# A minibinder on the helical face of a YCII-related protein

The surface we are looking at belongs to a bacterial YCII-related domain-containing protein. It is mostly one helix, mixing charged, polar and hydrophobic side chains, with a second helical segment alongside.

Here is the target: MAQEFMFYIRNSGDAKAALSDDEHLKFIKQCEVYIGQLKSEGKLVAAQPIIREGVVIRKVNNEWTEESIDPTKEVQVGYYHIIADSMSEAVEIAKRNPEFEYVSSASIEIRPVKTKEEQTDFEYPK

And here is our starting minibinder, 64 residues long: SMTEREEVEAVYAYLDANRDPFGDSMIELLKALQAILDGEATLDSLSKEDEISFELFVDYIKAQ

The predicted pose of the binder on its target:
């Protein structure tokens, strides 16, 4: 029975600084191939790179705070929304990701997705 | 081992069977490979991006 997972791709702020233009192009094309293969296998819902900037807001004592993310630290740089039969399969799909071949600091956090509220049958949009 | 012609044929067949998943970025490679198969071009005529993609697909197919 198919399940859904999120991949959260993270790396450190200097992760790709040493790549030549040719290496960077190769990385981009490998990501395109990875995405296309997952789509052809029926295993991809969506994927996007995420720009290394942003803000975090919190509500503390009924007041809003806002902090910029620190682009020099480990930051999420992409996501994939995946269809797989198990966590084990999701892990194997994640190991195919090109980030691991180009970035030593790379990690992928793999989380099961809740697509429907069982108590109310509400279906979350994609 | 595969000849150069066999590599072009294999990558073309794979991409042709998977047009929708790969989208516009690989349609140009598909067209370029068709021109090669038709005798209208050579692998030397591939753009840098197409050459990279072609080699990735060749490596993928050989690893099967």
């Amino acid at each position: 029975m198919a399940q859904e997972f999120m991949f959260y791709i993270r790396n450190s702020g200097d992760a790709k600084a040493a790549l030549s233009d040719d290496e960077h192009l190769k990385f981009i094309k490998q990501c395109e191939v990875y995405i296309g293969q997952l789509k052809s296998e029926g295993k991809l819902v969506a994927a996007q790179p995420i720009i290394r900037e942003g803000v975090v807001i919190r509500k503390v004592n009924n007041e809003w705070t806002e902090e910029s993310i620190d682009p020099t630290k480990e930051v999420q740089v992409g996501y994939y929304h995946i269809i797989a039969d198990s966590m084990s399969e999701a892990v194997e799909i994640a190991k195919r990701n090109p980030e691991f071949e180009y970035v030593s600091s790379a990690s992928i956090e793999i989380r099961p997705v809740k697509t429907k509220e069982e108590q109310t049958d509400f279906e979350y949009p994609k | 081992s595969m000849t150069e012609r066999e590599e072009v044929e294999a990558v073309y067949a794979y991409l042709d069977a998977n047009r929708d998943p790969f989208g516009d970025s690989m349609i140009e490679l598909l067209k370029a490979l068709q021109a090669i198969l038709d005798g209208e071009a050579t692998l030397d005529s591939l753009s840098k991006e197409d050459e990279i993609s072609f080699e990735l697909f060749v490596d993928y197919i050989k690893a099967q």

Every structure, and every gain, loss or tie, is a computational estimate rather than a measurement. Substitutions are always in the binder, and each mutant is built on the parent sequence, the best design so far.

## Where helix 1 meets helix 2

We begin with p.Phe22Gln + p.Met26Asn, in a design with no reliable placement on the target and so no contacts to read. Predicted affinity falls. The more polar mutant cannot be placed either, which leaves the reason open.

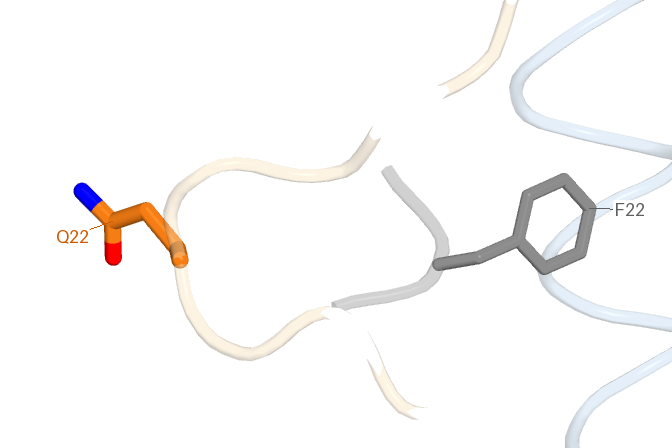
Here is p.Phe22Gln, with the old binder overlaid on the new pose; old side chains are gray, new ones orange and target residues blue, though none is near enough to appear. In every panel, a dashed line is a polar contact in that particular model; the text goes by what most predictions agree on, which may be fewer bonds.

Next, p.Pro21Tyr + p.Leu56Ala changes helices 1 and 3, again with no earlier contacts to go on. This mutant comes out ahead in the prediction and becomes the parent sequence. A defined pose appears, with Tyr21 against target Lys39 and Ser40, and Ala56 against target Lys29. The ring may add surface while alanine lets the helices approach, but we cannot divide the credit.

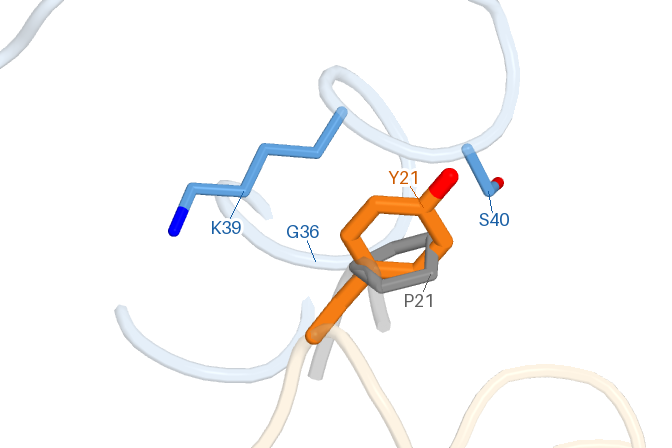
We see p.Pro21Tyr beside target Gly36, Lys39 and Ser40.

With p.Phe22Asn + p.Ser25Asn, we replace a ring lying on target Val33 and Gly36 and a serine hydrogen-bonded to target Lys29. The result is a predicted loss. The pose becomes uncertain, perhaps because asparagine covers that nonpolar patch poorly.

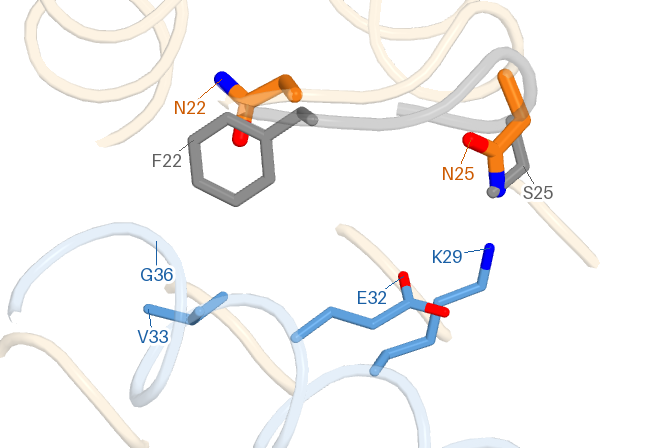
Target Lys29, Glu32, Val33 and Gly36 accompany p.Phe22Asn + p.Ser25Asn.

What about p.Ser25Tyr alone, replacing that same partner of target Lys29? It scores below the parent sequence. No dependable pose remains, suggesting that a bulky ring is awkward here.

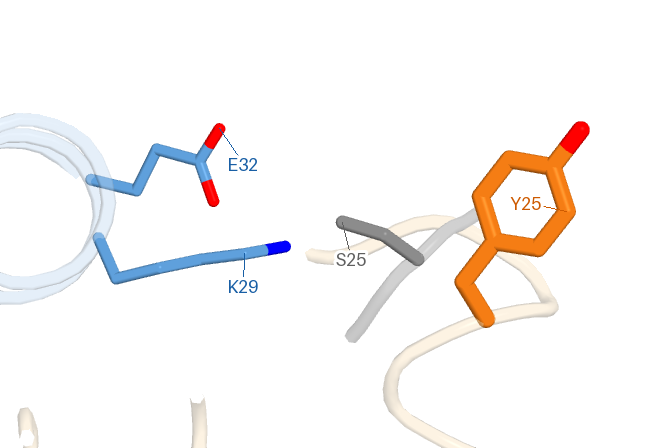
This is p.Ser25Tyr near target Lys29 and Glu32.

## Along helix 3

Now take p.Ala56Leu + p.Phe57Asp, where alanine rests on target Lys29 and phenylalanine on target Val33. Predicted affinity is lower, and the placement is unresolved. Leucine may crowd the interface, and aspartate would put a charge against a hydrophobic side chain.

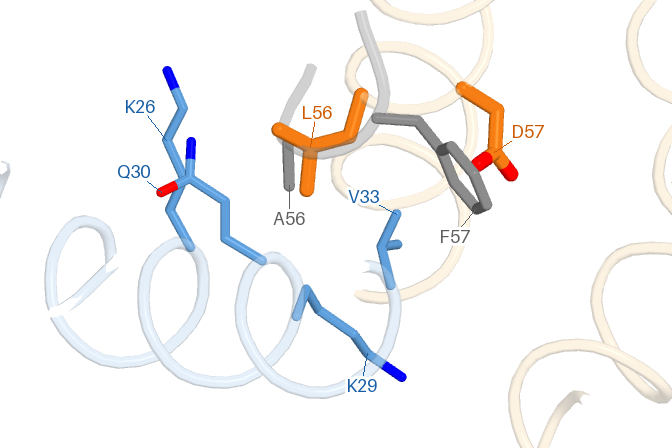
Here p.Ala56Leu + p.Phe57Asp appears with target Lys26, Lys29, Gln30 and Val33.

In p.Tyr21Arg + p.Tyr60Arg, two rings go. Tyr21 lies against target Lys39 and Ser40, while Tyr60 covers target Val33 and Tyr34 and hydrogen-bonds to target Gln37. Predicted affinity falls sharply. The binder has no settled position, plausibly because flexible, charged arginines cannot reproduce the aromatic packing.

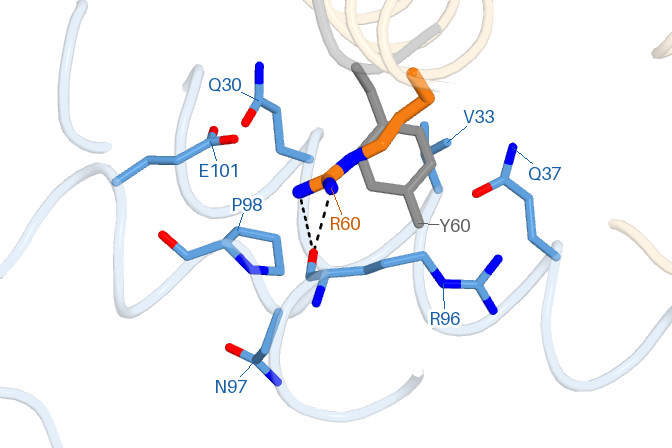
Around p.Tyr60Arg are target residues including Gln30, Val33, Gln37, Arg96 and Pro98.

For p.Glu55Lys + p.Ala56Tyr, the old glutamate grazes target Lys26 and the alanine meets target Lys29. The predicted loss is large, with no trustworthy pose. The new lysine may repel the target's lysines, and tyrosine, like leucine, may be too big for position 56.

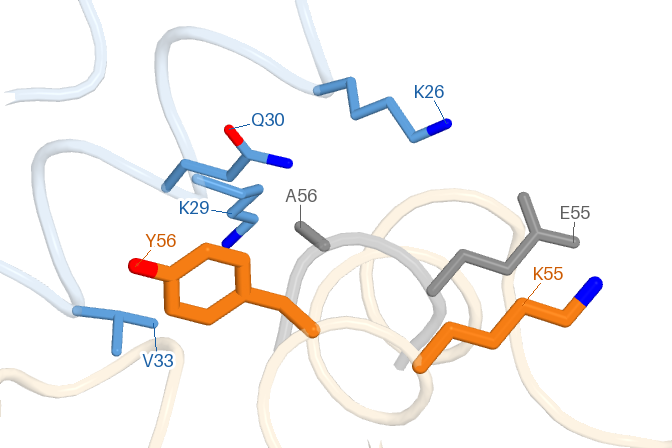
We see p.Glu55Lys + p.Ala56Tyr with target Lys26, Lys29, Gln30 and Val33.

## Across the target's main helix

Binder Tyr14 leans on target Gln37 and hydrogen-bonds to its backbone. With p.Tyr14Ile, predicted affinity rises, and we keep the substitution. Ile14 only brushes target Val33 and Gln37, but binder Ala63 now reaches target Glu101, and binder Gln64 target Arg96. Binder Ser25 and Ala56 lose their hold on target Lys29. The benefit may come from reseating the whole binder.

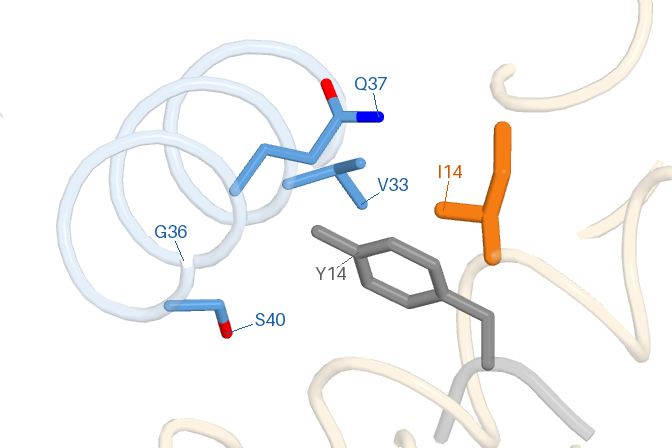
This is p.Tyr14Ile among target Val33, Gly36, Gln37 and Ser40.

Then comes p.Tyr21Ile + p.Ser25Tyr. The old ring spans target Gly36, Lys39 and Ser40, and the serine just reaches target Lys29. The mutant comes out behind in the prediction. Ile21 keeps the same partners and Tyr25 hydrogen-bonds to the backbone of target Glu32, but binder Asn18 loses its hydrogen bond to target Ser40. The new contacts apparently come at a price elsewhere.

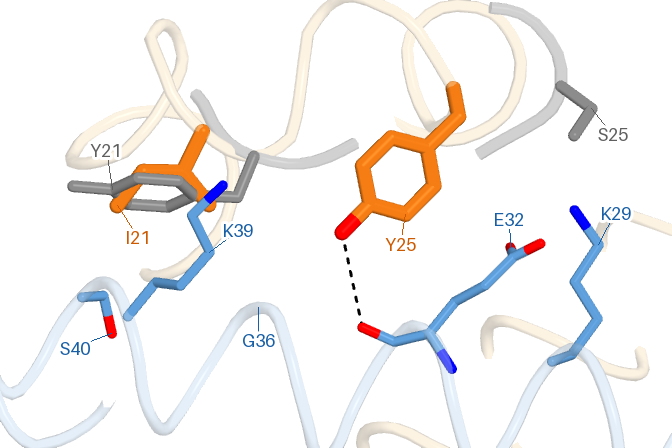
Target Lys29, Glu32, Gly36, Lys39 and Ser40 frame p.Tyr21Ile + p.Ser25Tyr.

In p.Ile14Phe + p.Leu15Ile, the old isoleucine skims target Val33 and Gln37, while the leucine has no steady partner. Predicted affinity is about unchanged, so the parent sequence stays. Phe14 settles on target Gln37 and Ile15 remains out of contact; gains and losses elsewhere may cancel.

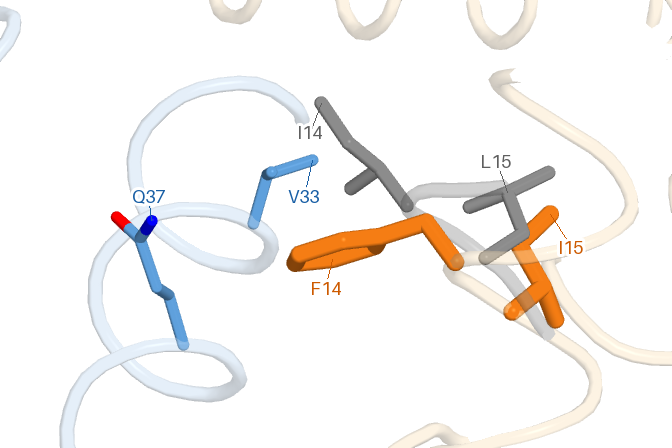
Here is p.Ile14Phe + p.Leu15Ile with target Val33 and Gln37.

Consider p.Gln34Arg + p.Ser53Phe. Binder Gln34 makes no lasting target contact, while Ser53 touches and hydrogen-bonds to target Lys29. We get a predicted gain, and both substitutions carry forward. Phe53 lies across target Leu25 and Lys29, and binder Ser25 regains its hydrogen bond to that lysine. A ring probably suits the leucine and the lysine's hydrocarbon stem, though Arg34 could contribute without touching.

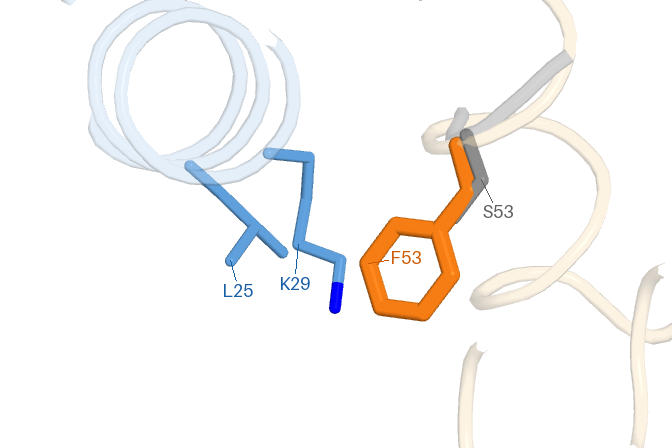
We see p.Ser53Phe beside target Leu25 and Lys29.

## Around target Val33

With p.Glu7Gln + p.Ile14Phe, we change a residue outside the interface and the light contact with target Val33 and Gln37. This scores far below the parent sequence. No reliable pose survives, so contacts cannot tell us why.

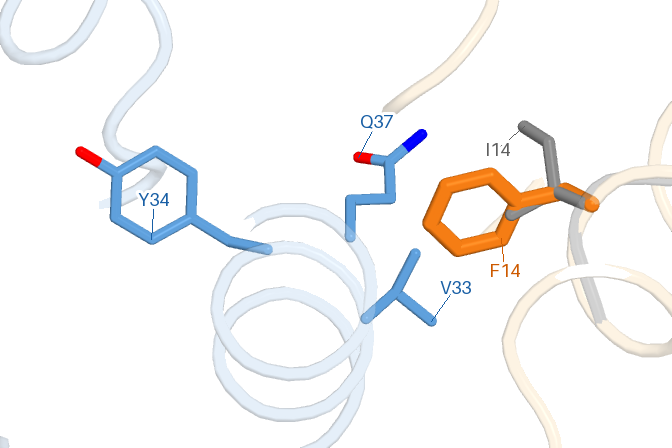
Overlaid on the earlier pose, p.Ile14Phe appears with target Val33, Tyr34 and Gln37.

The pair p.Ile14Phe + p.Phe57Tyr alters that same light contact, plus a ring resting on target Lys29 and Val33. Predicted affinity is lower. Phe14 covers target Val33, Gly36 and Gln37, whereas Tyr57 retains only target Val33. Its added hydroxyl may be poorly accommodated.

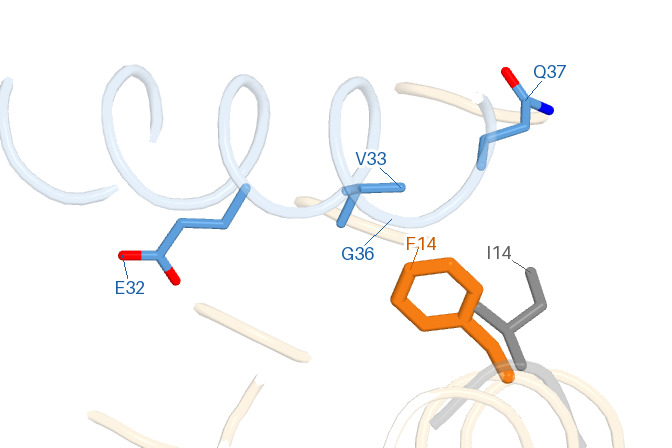
Target Glu32, Val33, Gly36 and Gln37 surround p.Ile14Phe, with the old binder overlaid on the new pose.

Next, p.Ile14Phe + p.Ser25Tyr replaces the isoleucine along with the serine bonded to target Lys29. There is a large predicted loss. Phe14 meets target Val33 and Gln37, but Tyr25 scarcely reaches target Glu32. Trading a hydrogen bond for ill-fitting bulk is a plausible cause.

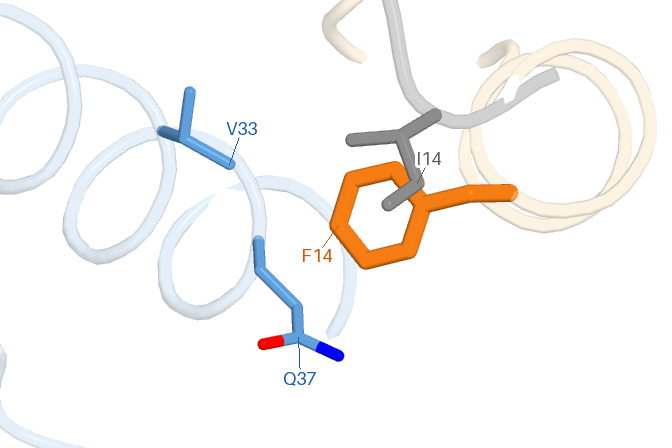
This is p.Ile14Phe next to target Val33 and Gln37.

In p.Ser25Tyr + p.Phe57Tyr, both old residues touch target Lys29, and the phenylalanine also covers target Val33. The mutant comes out far behind in the prediction and cannot be placed with confidence. Disturbing two neighbors of one lysine may be the trouble.

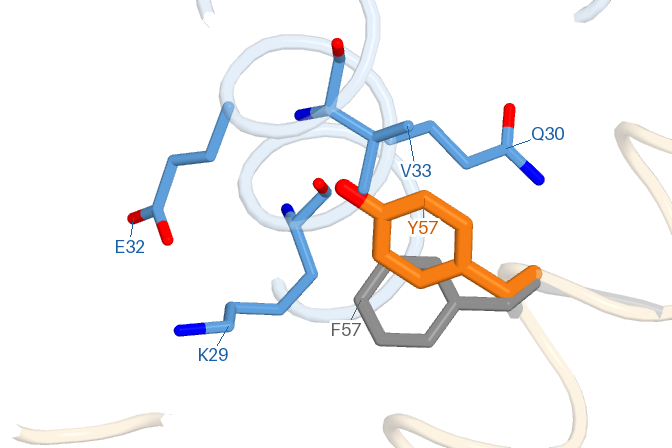
Laid onto the earlier pose, p.Phe57Tyr appears with target Lys29, Gln30, Glu32 and Val33.

Now p.Met26Gly + p.Phe57Tyr changes that ring again and removes a methionine lying against target Lys29. Predicted affinity falls steeply. Gly26 has no steady contact, while Tyr57 keeps the ring's packing and hydrogen-bonds to target Lys29 and Glu32. Those bonds may not repay the cost of taking polar groups out of water, or of losing the methionine contact.

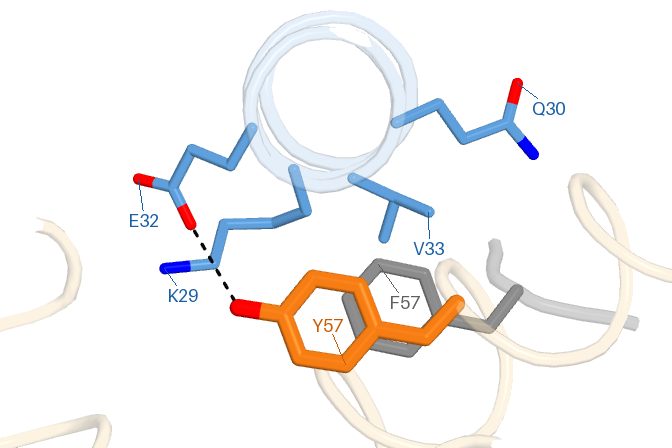
We see p.Phe57Tyr among target Lys29, Gln30, Glu32 and Val33.

For p.Val11Phe + p.Ile14Phe, the valine has no regular target partner and the isoleucine still grazes target Val33 and Gln37. Predicted affinity is higher, giving us a new parent sequence. Phe14 sits on target Val33 and Gly36, and binder Tyr21 and Phe22 move onto target Glu32. Similar shifts occur in losing mutants, so they cannot be the whole explanation. Phe11, itself out of contact, may support Phe14 from within the binder.

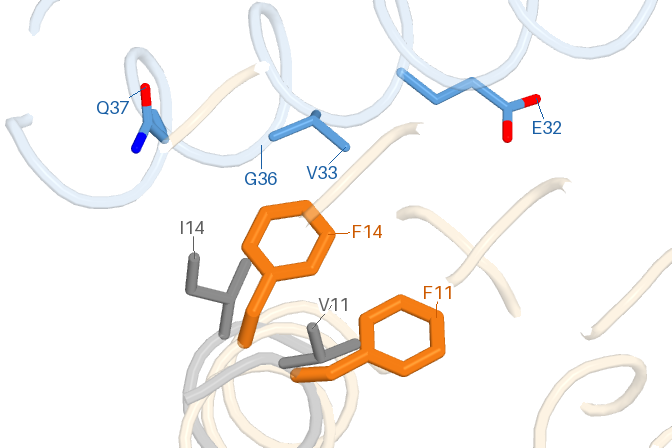
Here is p.Val11Phe + p.Ile14Phe with target Glu32, Val33, Gly36 and Gln37, the old binder overlaid on the new pose.

## The periphery and helix 3

Neither residue replaced in p.Glu9Arg + p.Met26Gly has a steady target contact at this point. The mutant scores above the parent sequence and takes its place. The new residues make no steady contact either, so the interface does not explain the gain. Notice that removing the methionine no longer sacrifices packing on target Lys29.

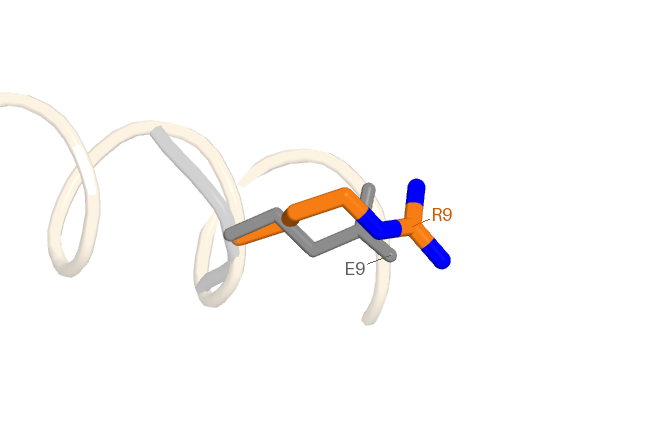
This is p.Glu9Arg, with no target residue near enough to draw.

With p.Phe57Lys + p.Ile61Ala, we replace the ring on target Val33 and an isoleucine just touching target Gln37. The outcome is a predicted loss. Lys57 still meets target Val33, Ala61 is out of contact, and binder Ala56 and Tyr60 lose contacts with target Gln30. Less hydrophobic bulk may leave helix 3 less well seated.

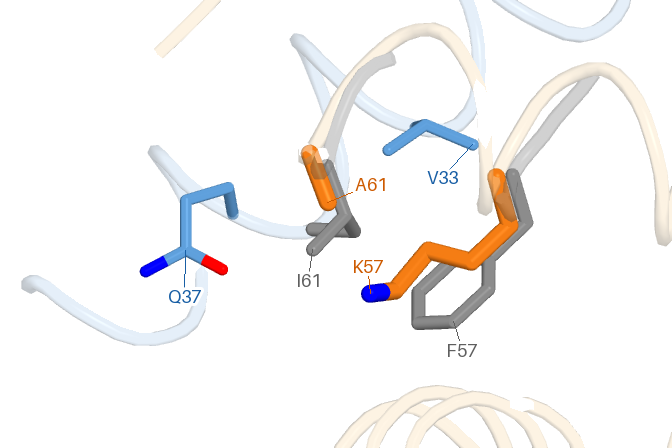
Target Val33 and Gln37 appear with p.Phe57Lys + p.Ile61Ala.

## The whole interface

The best design overall is the one that adds p.Glu9Arg + p.Met26Gly to the earlier retained substitutions. Its predicted affinity is far higher than the starting design's, and its interface is modelled with confidence.

Here is its sequence: SMTEREEVRAFYAFLDANRDYFGDSGIELLKALRAILDGEATLDSLSKEDEIFFEAFVDYIKAQ

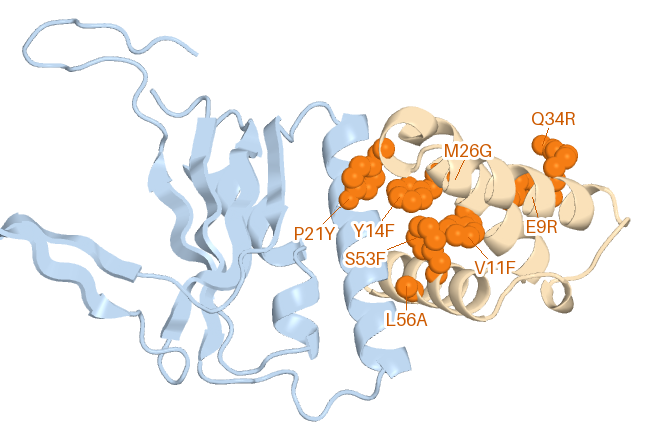
The final complex shows the target in pale blue, the binder in pale orange and side chains that differ from the start as orange spheres.

So what does this target want? On helix 1, the predictions favor rings: Phe14 over target Val33 and Gly36, Tyr21 across target Glu32, Ile35 and Lys39, and Phe22 on target Glu32. Binder Asn18 adds a hydrogen bond to target Ser40. Phe14 depends on context, since its introduction gains only alongside Phe11.

On helix 3, they favor a small Ala56 close against target Lys26, Lys29 and Gln30, surrounded by larger hydrophobic residues. Ile52 meets target Leu25, Phe53 target Lys29, and Phe57 target Val33, while Tyr60 spans target Tyr34 and Pro98 and hydrogen-bonds to the backbone of target Arg96. Binder Lys48 and Asp59 form modelled salt bridges with target Asp22 and Lys26, respectively, though no mutant tests them.

The predictions disfavor tyrosine at binder position 25. On the less direct evidence of paired substitutions, they also disfavor bulk at binder position 56, more polar replacements for Phe22 or Phe57, and giving up the rings of Tyr21 and Tyr60.